Client: The target is a ferritin-like domain-containing protein, or one domain of it: MADKTLNDLFYETLKDIYYAERQILKALPKMARAAQDEKLKEAFKAHKDETEGQIDRLKQVFEIIGKRAQGKTCDAIEGIISEGEEIMEEFKGTSALDAGLLAAAQAVEHYEISRYGTLCAWAEQLGMKDAAKLLKETLAEESATDEKLTGLAKTAVNSAAQKAA

The starting design is a minibinder of 86 residues: GISLRRAKKMLRNTAEFVEKTPEEMVIDDIEIVIEDIDGELRDDPGNPDNDELRRIRRELKKLLALVIAGKITKKEIHDWIMRIVN

Predicted starting complex, target first:
């Protein structure tokens, strides 16, 4: 640890988010199938396509820093996804399911917003302008997805869950 | 580190998605588990599951060599992983 630098921390965190994006990609079709509201289903399907692009963008960031694209187990994302899976099972067939899926999805988005925001700041500090530009594109996409999910919650999904029965 | 149960769960997940996953990402998935096992063996040498973790690591290294060499199909990768975890 004494010899580790900001460059090392950036690389370790990049591996972490690369793994996380691949786990999110696997989870999104499952969430789309579970969702009952059609706008929520479409949001999950659209975000799957965005996530594929974000994984490709991460490969470009690895190339910029001269490193092989590789992942590292991300305990945080696994915990968040696991909690979402528990909600899908426990609330299956109920009017509250979509509210739970939205909450799980927004937990994922805020984790990504935090991670990409940090990576952007570190890339700028390290003088890696091309990497920072790529990471900012993903940060903007995740922020927009979070805003879209908030909008879905406010318009219909949470109200439907409350009116159950 | 990684528990034996979690290592097997990660491998079952890899097997489930192998047909839909580009080869380079399958390689990365296998390497991740190997690295996590190495960490567990280093950090908790007294773990009673370590003999099984060493067995899994040996099998994964053999599998990885075949995947990198292009000498194994995705179905064979799936079946090999399932033999490892069962």
């Amino acid at each position: 640890m004494a010899d580790k630098t900001l460059n090392d921390l950036f690389y370790e965190t990049l591996k972490d988010i690369y793994y996380a994006e691949r786990q999110i990609l696997k989870a999104l079709p499952k969430m789309a199938r579970a969702a009952q509201d059609e706008k929520l289903k479409e949001a999950f399907k659209a975000h799957k396509d965005e996530t594929e692009g974000q994984i490709d963008r991460l490969k470009q960031v690895f190339e910029i820093i001269g490193k092989r694209a590789q992942g590292k187990t991300c305990d945080a994302i696994e915990g968040i996804i696991s909690e979402g899976e528990e909600i899908m099972e426990e609330f299956k067939g109920t009017s509250a399911l979509d509210a739970g899926l939205l909450a799980a999805a927004q937990a994922v988005e805020h984790y990504e917003i935090s991670r990409y925001g940090t990576l952007c700041a570190w890339a700028e500090q390290l003088g890696m302008k091309d990497a920072a530009k790529l990471l900012k594109e993903t940060l903007a996409e995740e922020s927009a997805t979070d805003e879209k999910l908030t909008g879905l919650a406010k318009t219909a999904v949470n109200s439907a869950a409350q009116k159950a029965a | 580190g990684i528990s034996l149960r979690r290592a097997k769960k990660m491998l079952r997940n890899t097997a489930e998605f192998v047909e839909k996953t580009p080869e380079e990402m399958v390689i990365d998935d296998i390497e991740i588990v190997i690295e996590d096992i190495d960490g567990e063996l280093r950090d908790d040498p007294g773990n009673p599951d370590n003999d099984e973790l060493r067995r899994i690591r040996r099998e994964l290294k053999k599998l990885l060599a075949l995947v990198i060499a292009g000498k194994i199909t995705k179905k064979e990768i799936h079946d090999w992983i399932m033999r490892i975890v069962n």

Where do they meet?

Consultant: The binder's first two helices lie against a largely charged surface. On the target, helices supply Tyr19, Arg22, Gln23, Lys26 and Lys59, along with the acidic Asp75 and Glu78, while a loop supplies Arg68, Gln70, Gly71 and Thr73. The structures are computed, and every change in binding is a prediction rather than a measurement.

Client: The first design mutates the binder's phenylalanine 17 to tyrosine. Phe17, in the first helix, rests against target Lys26. What happens?

Consultant: The mutation is predicted to be deleterious, so the starting design stays the parent. Tyr17 lies against target Lys26 and Lys30, hydrogen bonding to the backbone of Lys26 and to Lys30. The contacts don't explain the loss, though shedding water from the hydroxyl may cost more than its bonds repay.

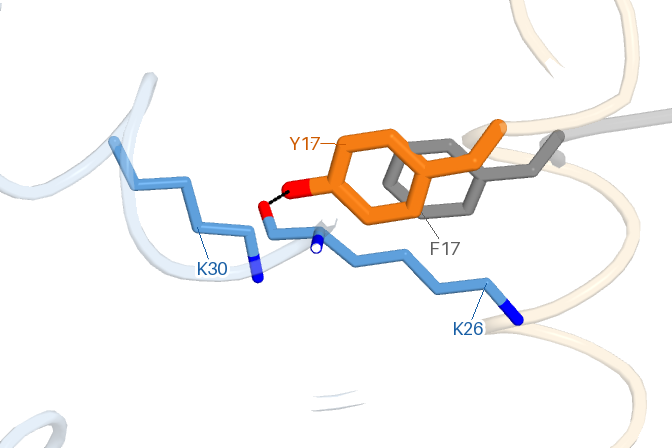
Phenylalanine 17 to tyrosine beside target Lys26 and Lys30, with the old side chain gray, the new one orange and target residues blue. These views use one predicted model apiece and draw its polar contacts as dashes; the description keeps to bonds found in a majority of the models.

Client: What about aspartate 28 to valine, in the second helix? Asp28 forms a salt bridge with target Arg22, touches Gln70 and hydrogen bonds to the Gly71 backbone.

Consultant: That is predicted to be strongly deleterious. The binder can no longer be placed reliably, probably because valine offers neither a charge for the arginine nor a hydrogen bond for the loop.

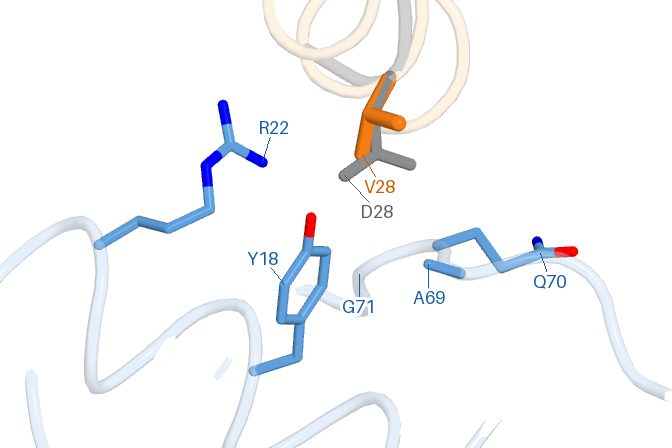
Aspartate 28 to valine, laid onto the parent's pose, with target Arg22, Gln70 and Gly71.

Client: Binder Arg6, in the first helix, forms salt bridges with target Asp75 and Glu78. How does arginine 6 to glutamine fare?

Consultant: The predicted effect is strongly deleterious, and the binding arrangement becomes uncertain. Glutamine is shorter and uncharged, so it presumably cannot hold this acidic patch.

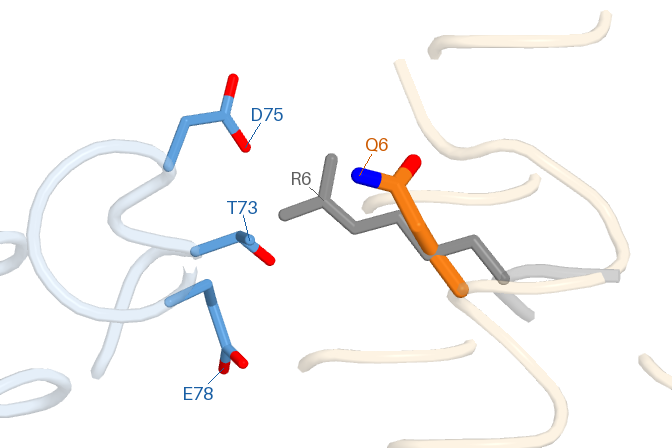
Arginine 6 to glutamine, with target Thr73, Asp75 and Glu78.

Client: And phenylalanine 17 to valine, replacing the ring that lies against target Lys26?

Consultant: Valine is predicted to be strongly deleterious, and no dependable complex emerges. It is probably too short to cover the lysine's hydrocarbon stem, and its branching suits a helix poorly.

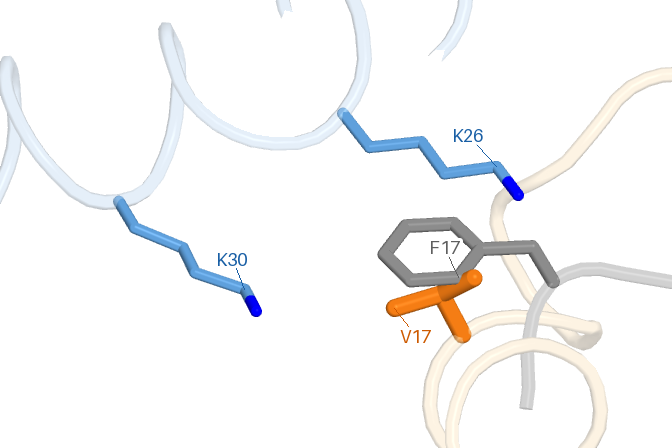
Phenylalanine 17 to valine near target Lys26 and Lys30.

Client: Another design combines phenylalanine 17 to leucine with glutamate 35 to arginine. Phe17 meets target Lys26, while Glu35, in the second helix, only grazes target Gln70.

Consultant: Together they are predicted to be deleterious. The binder's position is too uncertain to read contacts from, and this design alone cannot show which mutation is responsible.

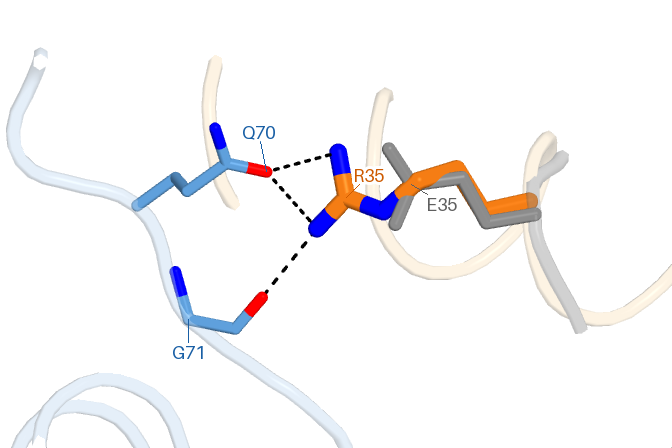
Glutamate 35 to arginine near target Gln70 and Gly71.

Client: Binder Asp36, in the second helix, hydrogen bonds to target Thr73. What does aspartate 36 to glycine do?

Consultant: It is predicted to be neutral, and the parent stands. Gly36 makes no lasting contact with the target, which suggests that the hydrogen bond contributes little.

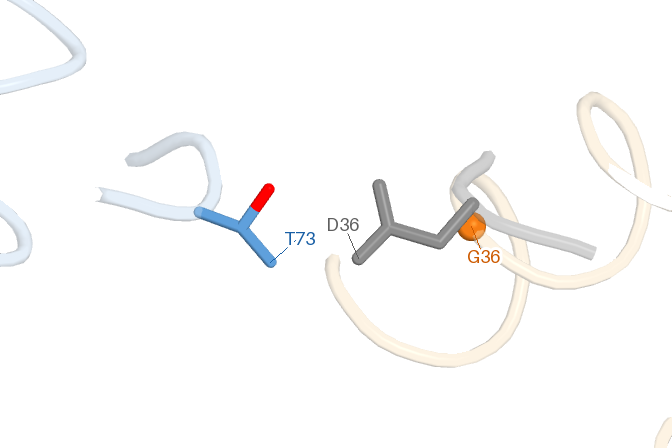
Aspartate 36 to glycine beside target Thr73.

Client: How about methionine 25 to glutamate? Met25, in the second helix, lies against target Arg22 and shares a backbone hydrogen bond with it.

Consultant: This mutation is predicted to be strongly beneficial, and the design becomes the parent. Glu25 keeps those contacts and adds a salt bridge with target Lys59, while elsewhere binder Lys9 pairs with target Glu85. Glutamate likely suits the spot because its stem can rest on the arginine while its charge reaches the lysine.

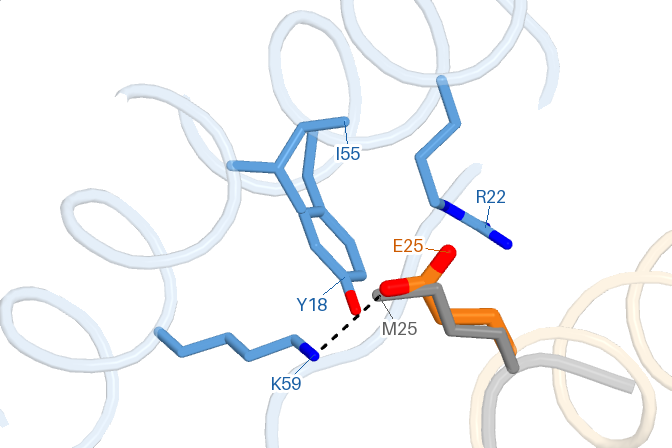
Methionine 25 to glutamate among target Tyr18, Arg22, Ile55 and Lys59.

Client: In this parent, Asp29 of the second helix forms salt bridges with target Arg22 and Lys26. What follows from aspartate 29 to proline?

Consultant: A strongly deleterious change is predicted, with no trustworthy placement of the binder. Proline removes the charge and lacks the backbone amide hydrogen that a helix uses, and either could matter.

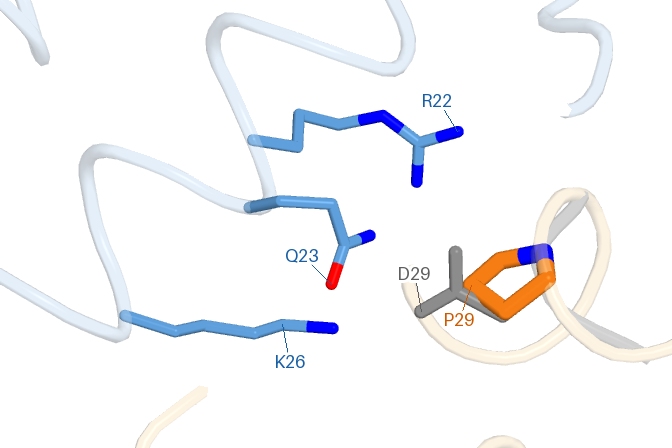
Aspartate 29 to proline, laid onto the parent's pose, with target Arg22, Gln23 and Lys26.

Client: And glutamate 25 to alanine? Glu25 has its backbone bond and packing with target Arg22, plus the salt bridge with Lys59.

Consultant: Alanine is predicted to be strongly deleterious. Only the backbone bond survives, so the side chain's packing and charge appear to be what make this position valuable.

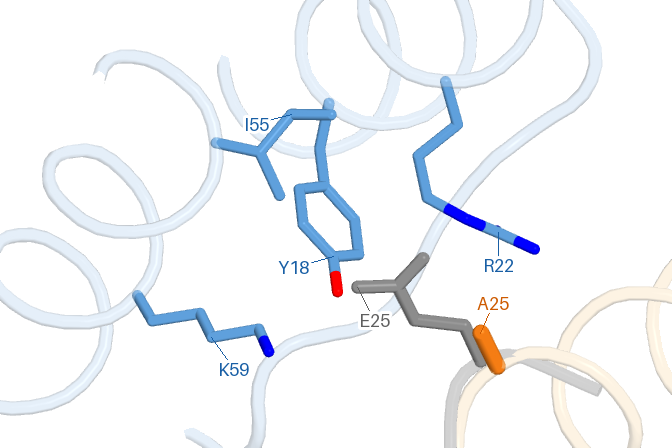
Glutamate 25 to alanine, with target Tyr18, Arg22, Ile55 and Lys59.

Client: What about glutamate 35 to arginine by itself? Glu35 still just brushes target Gln70.

Consultant: On this parent it is predicted to be beneficial, and it is carried forward. Arg35 settles against target Gln70 and hydrogen bonds to the Gly71 backbone, which seems to outweigh sitting near the positive Arg68. That points to Leu17 as the trouble in the earlier pair, although the parent differs.

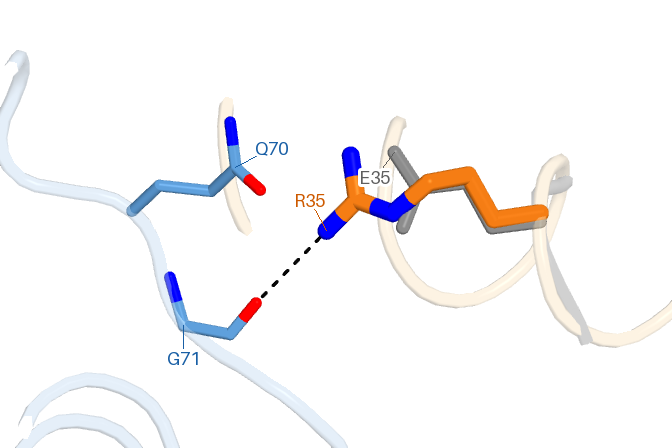
Glutamate 35 to arginine, with target Gln70 and Gly71.

Client: Now take threonine 21 to methionine with glutamate 24 to aspartate. Thr21, in a binder loop, hardly reaches target Lys26, and Glu24, in the second helix, forms a salt bridge with target Lys59.

Consultant: The pair is predicted to be beneficial, giving a new parent. Met21 lies against Lys26 and Asp24 keeps the bridge to Lys59, though binder Arg6 loses its bridge to target Glu78. Fuller cover of the Lys26 stem is a plausible reason, but neither mutation can be credited separately.

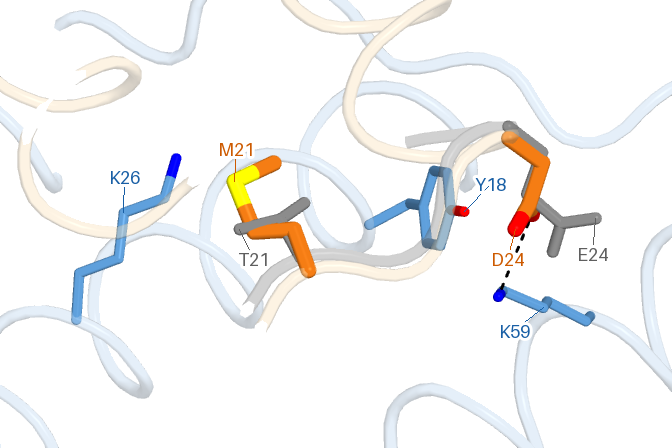
Glutamate 24 to aspartate and threonine 21 to methionine, with target Tyr18, Lys26 and Lys59.

Client: What does aspartate 29 to glutamate do, given the salt bridges from Asp29 to target Arg22 and Lys26?

Consultant: The prediction is neutral, so Asp29 stays. Glu29 keeps the bridges and adds a hydrogen bond to target Gln23, while binder Glu25 loses its backbone bond to Arg22. Either acid apparently serves.

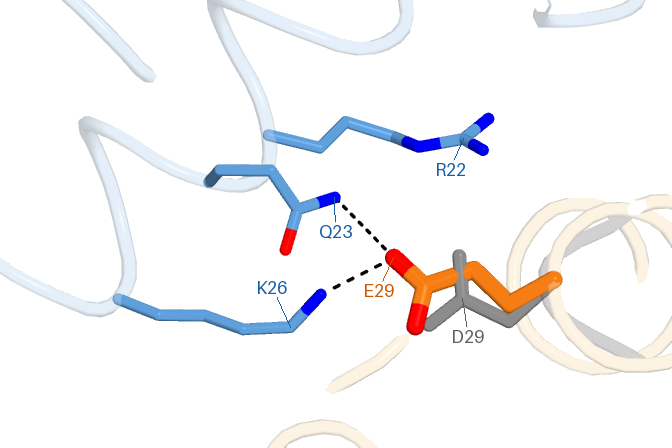
Aspartate 29 to glutamate, with target Arg22, Gln23 and Lys26.

Client: And aspartate 36 to glutamate, where Asp36 hydrogen bonds to target Thr73?

Consultant: It is predicted to be neutral, leaving the parent unchanged. Glu36 keeps the bond and also leans on Thr73. Elsewhere, binder Arg6 regains target Glu78, and binder Glu25 comes near the like-charged target Asp56. As with glycine, this position seems to matter little.

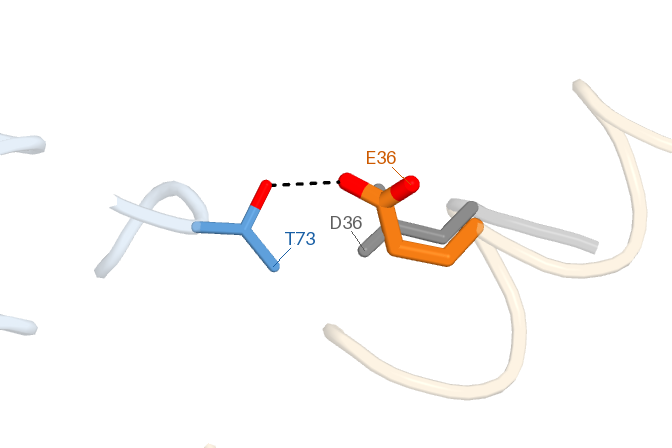
Aspartate 36 to glutamate next to target Thr73.

Client: How does aspartate 29 to tryptophan fare, replacing the acid paired with target Arg22 and Lys26?

Consultant: Tryptophan is predicted to be strongly deleterious. Trp29 scarcely meets Lys26, and the salt bridges vanish. Binder Asn13 also loses its hydrogen bond to target Gln23, while binder Glu25 loses its backbone bond to Arg22 and Asp28 its packing there. The bulky, uncharged ring probably unsettles the surrounding network.

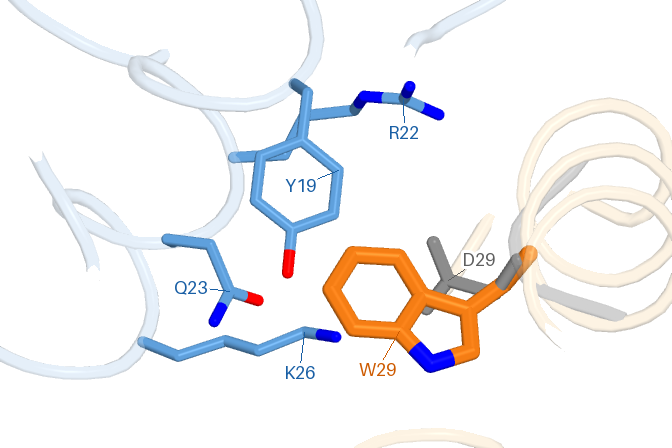
Aspartate 29 to tryptophan among target Tyr19, Arg22, Gln23 and Lys26.

Client: What of phenylalanine 17 to tryptophan with arginine 35 to tyrosine? Phe17 now rests on target Lys26 and Lys30. Arg35 sits near target Arg68, touches Gln70 and bonds to the Gly71 backbone.

Consultant: The combination is predicted to be deleterious and is not kept. Trp17 contacts target Lys26 and Pro29 but leaves Lys30, and Tyr35 has no persistent hold on the target. Losing the loop contacts could explain it, but so could the larger ring at 17.

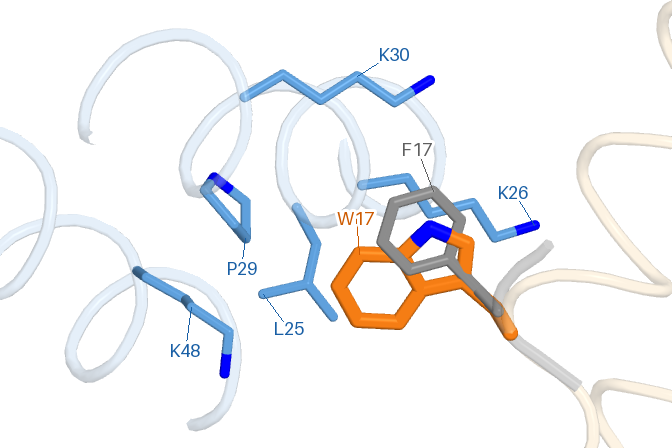
Phenylalanine 17 to tryptophan, with target Lys26, Pro29 and Lys30.

Client: Which design comes out best overall?

Consultant: The one carrying Met21, Asp24, Glu25 and Arg35: GISLRRAKKMLRNTAEFVEKMPEDEVIDDIEIVIRDIDGELRDDPGNPDNDELRRIRRELKKLLALVIAGKITKKEIHDWIMRIVN

Its predicted binding is far better than that of the starting design, and its interface is modelled with confidence.

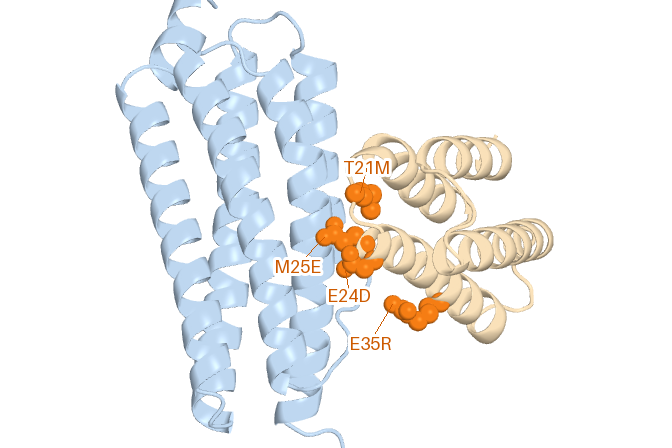
The whole final complex, with the target pale blue, the binder pale orange and side chains that differ from the start as orange spheres.

Client: So what does this target want from a binder?

Consultant: The predictions favor acids on the binder's second helix, facing target Arg22, Lys26 and Lys59. That means glutamate at 25, aspartate at 28 and either acid at 29, with an acid at 24 also pairing with Lys59. They favor arginine at 6 for the acidic patch around target Asp75, and arginine at 35 to reach the loop at Gln70 and Gly71.

Against the stem of target Lys26, phenylalanine at binder position 17 fares best, since tyrosine adds hydrogen bonds yet does worse and valine does far worse. Methionine at 21 fits alongside, though its predicted benefit is seen only with Asp24. Position 36 is tolerant. Above all, the predictions argue against removing the charge at 6, 25, 28 or 29, and against proline or a bulky ring among the acids.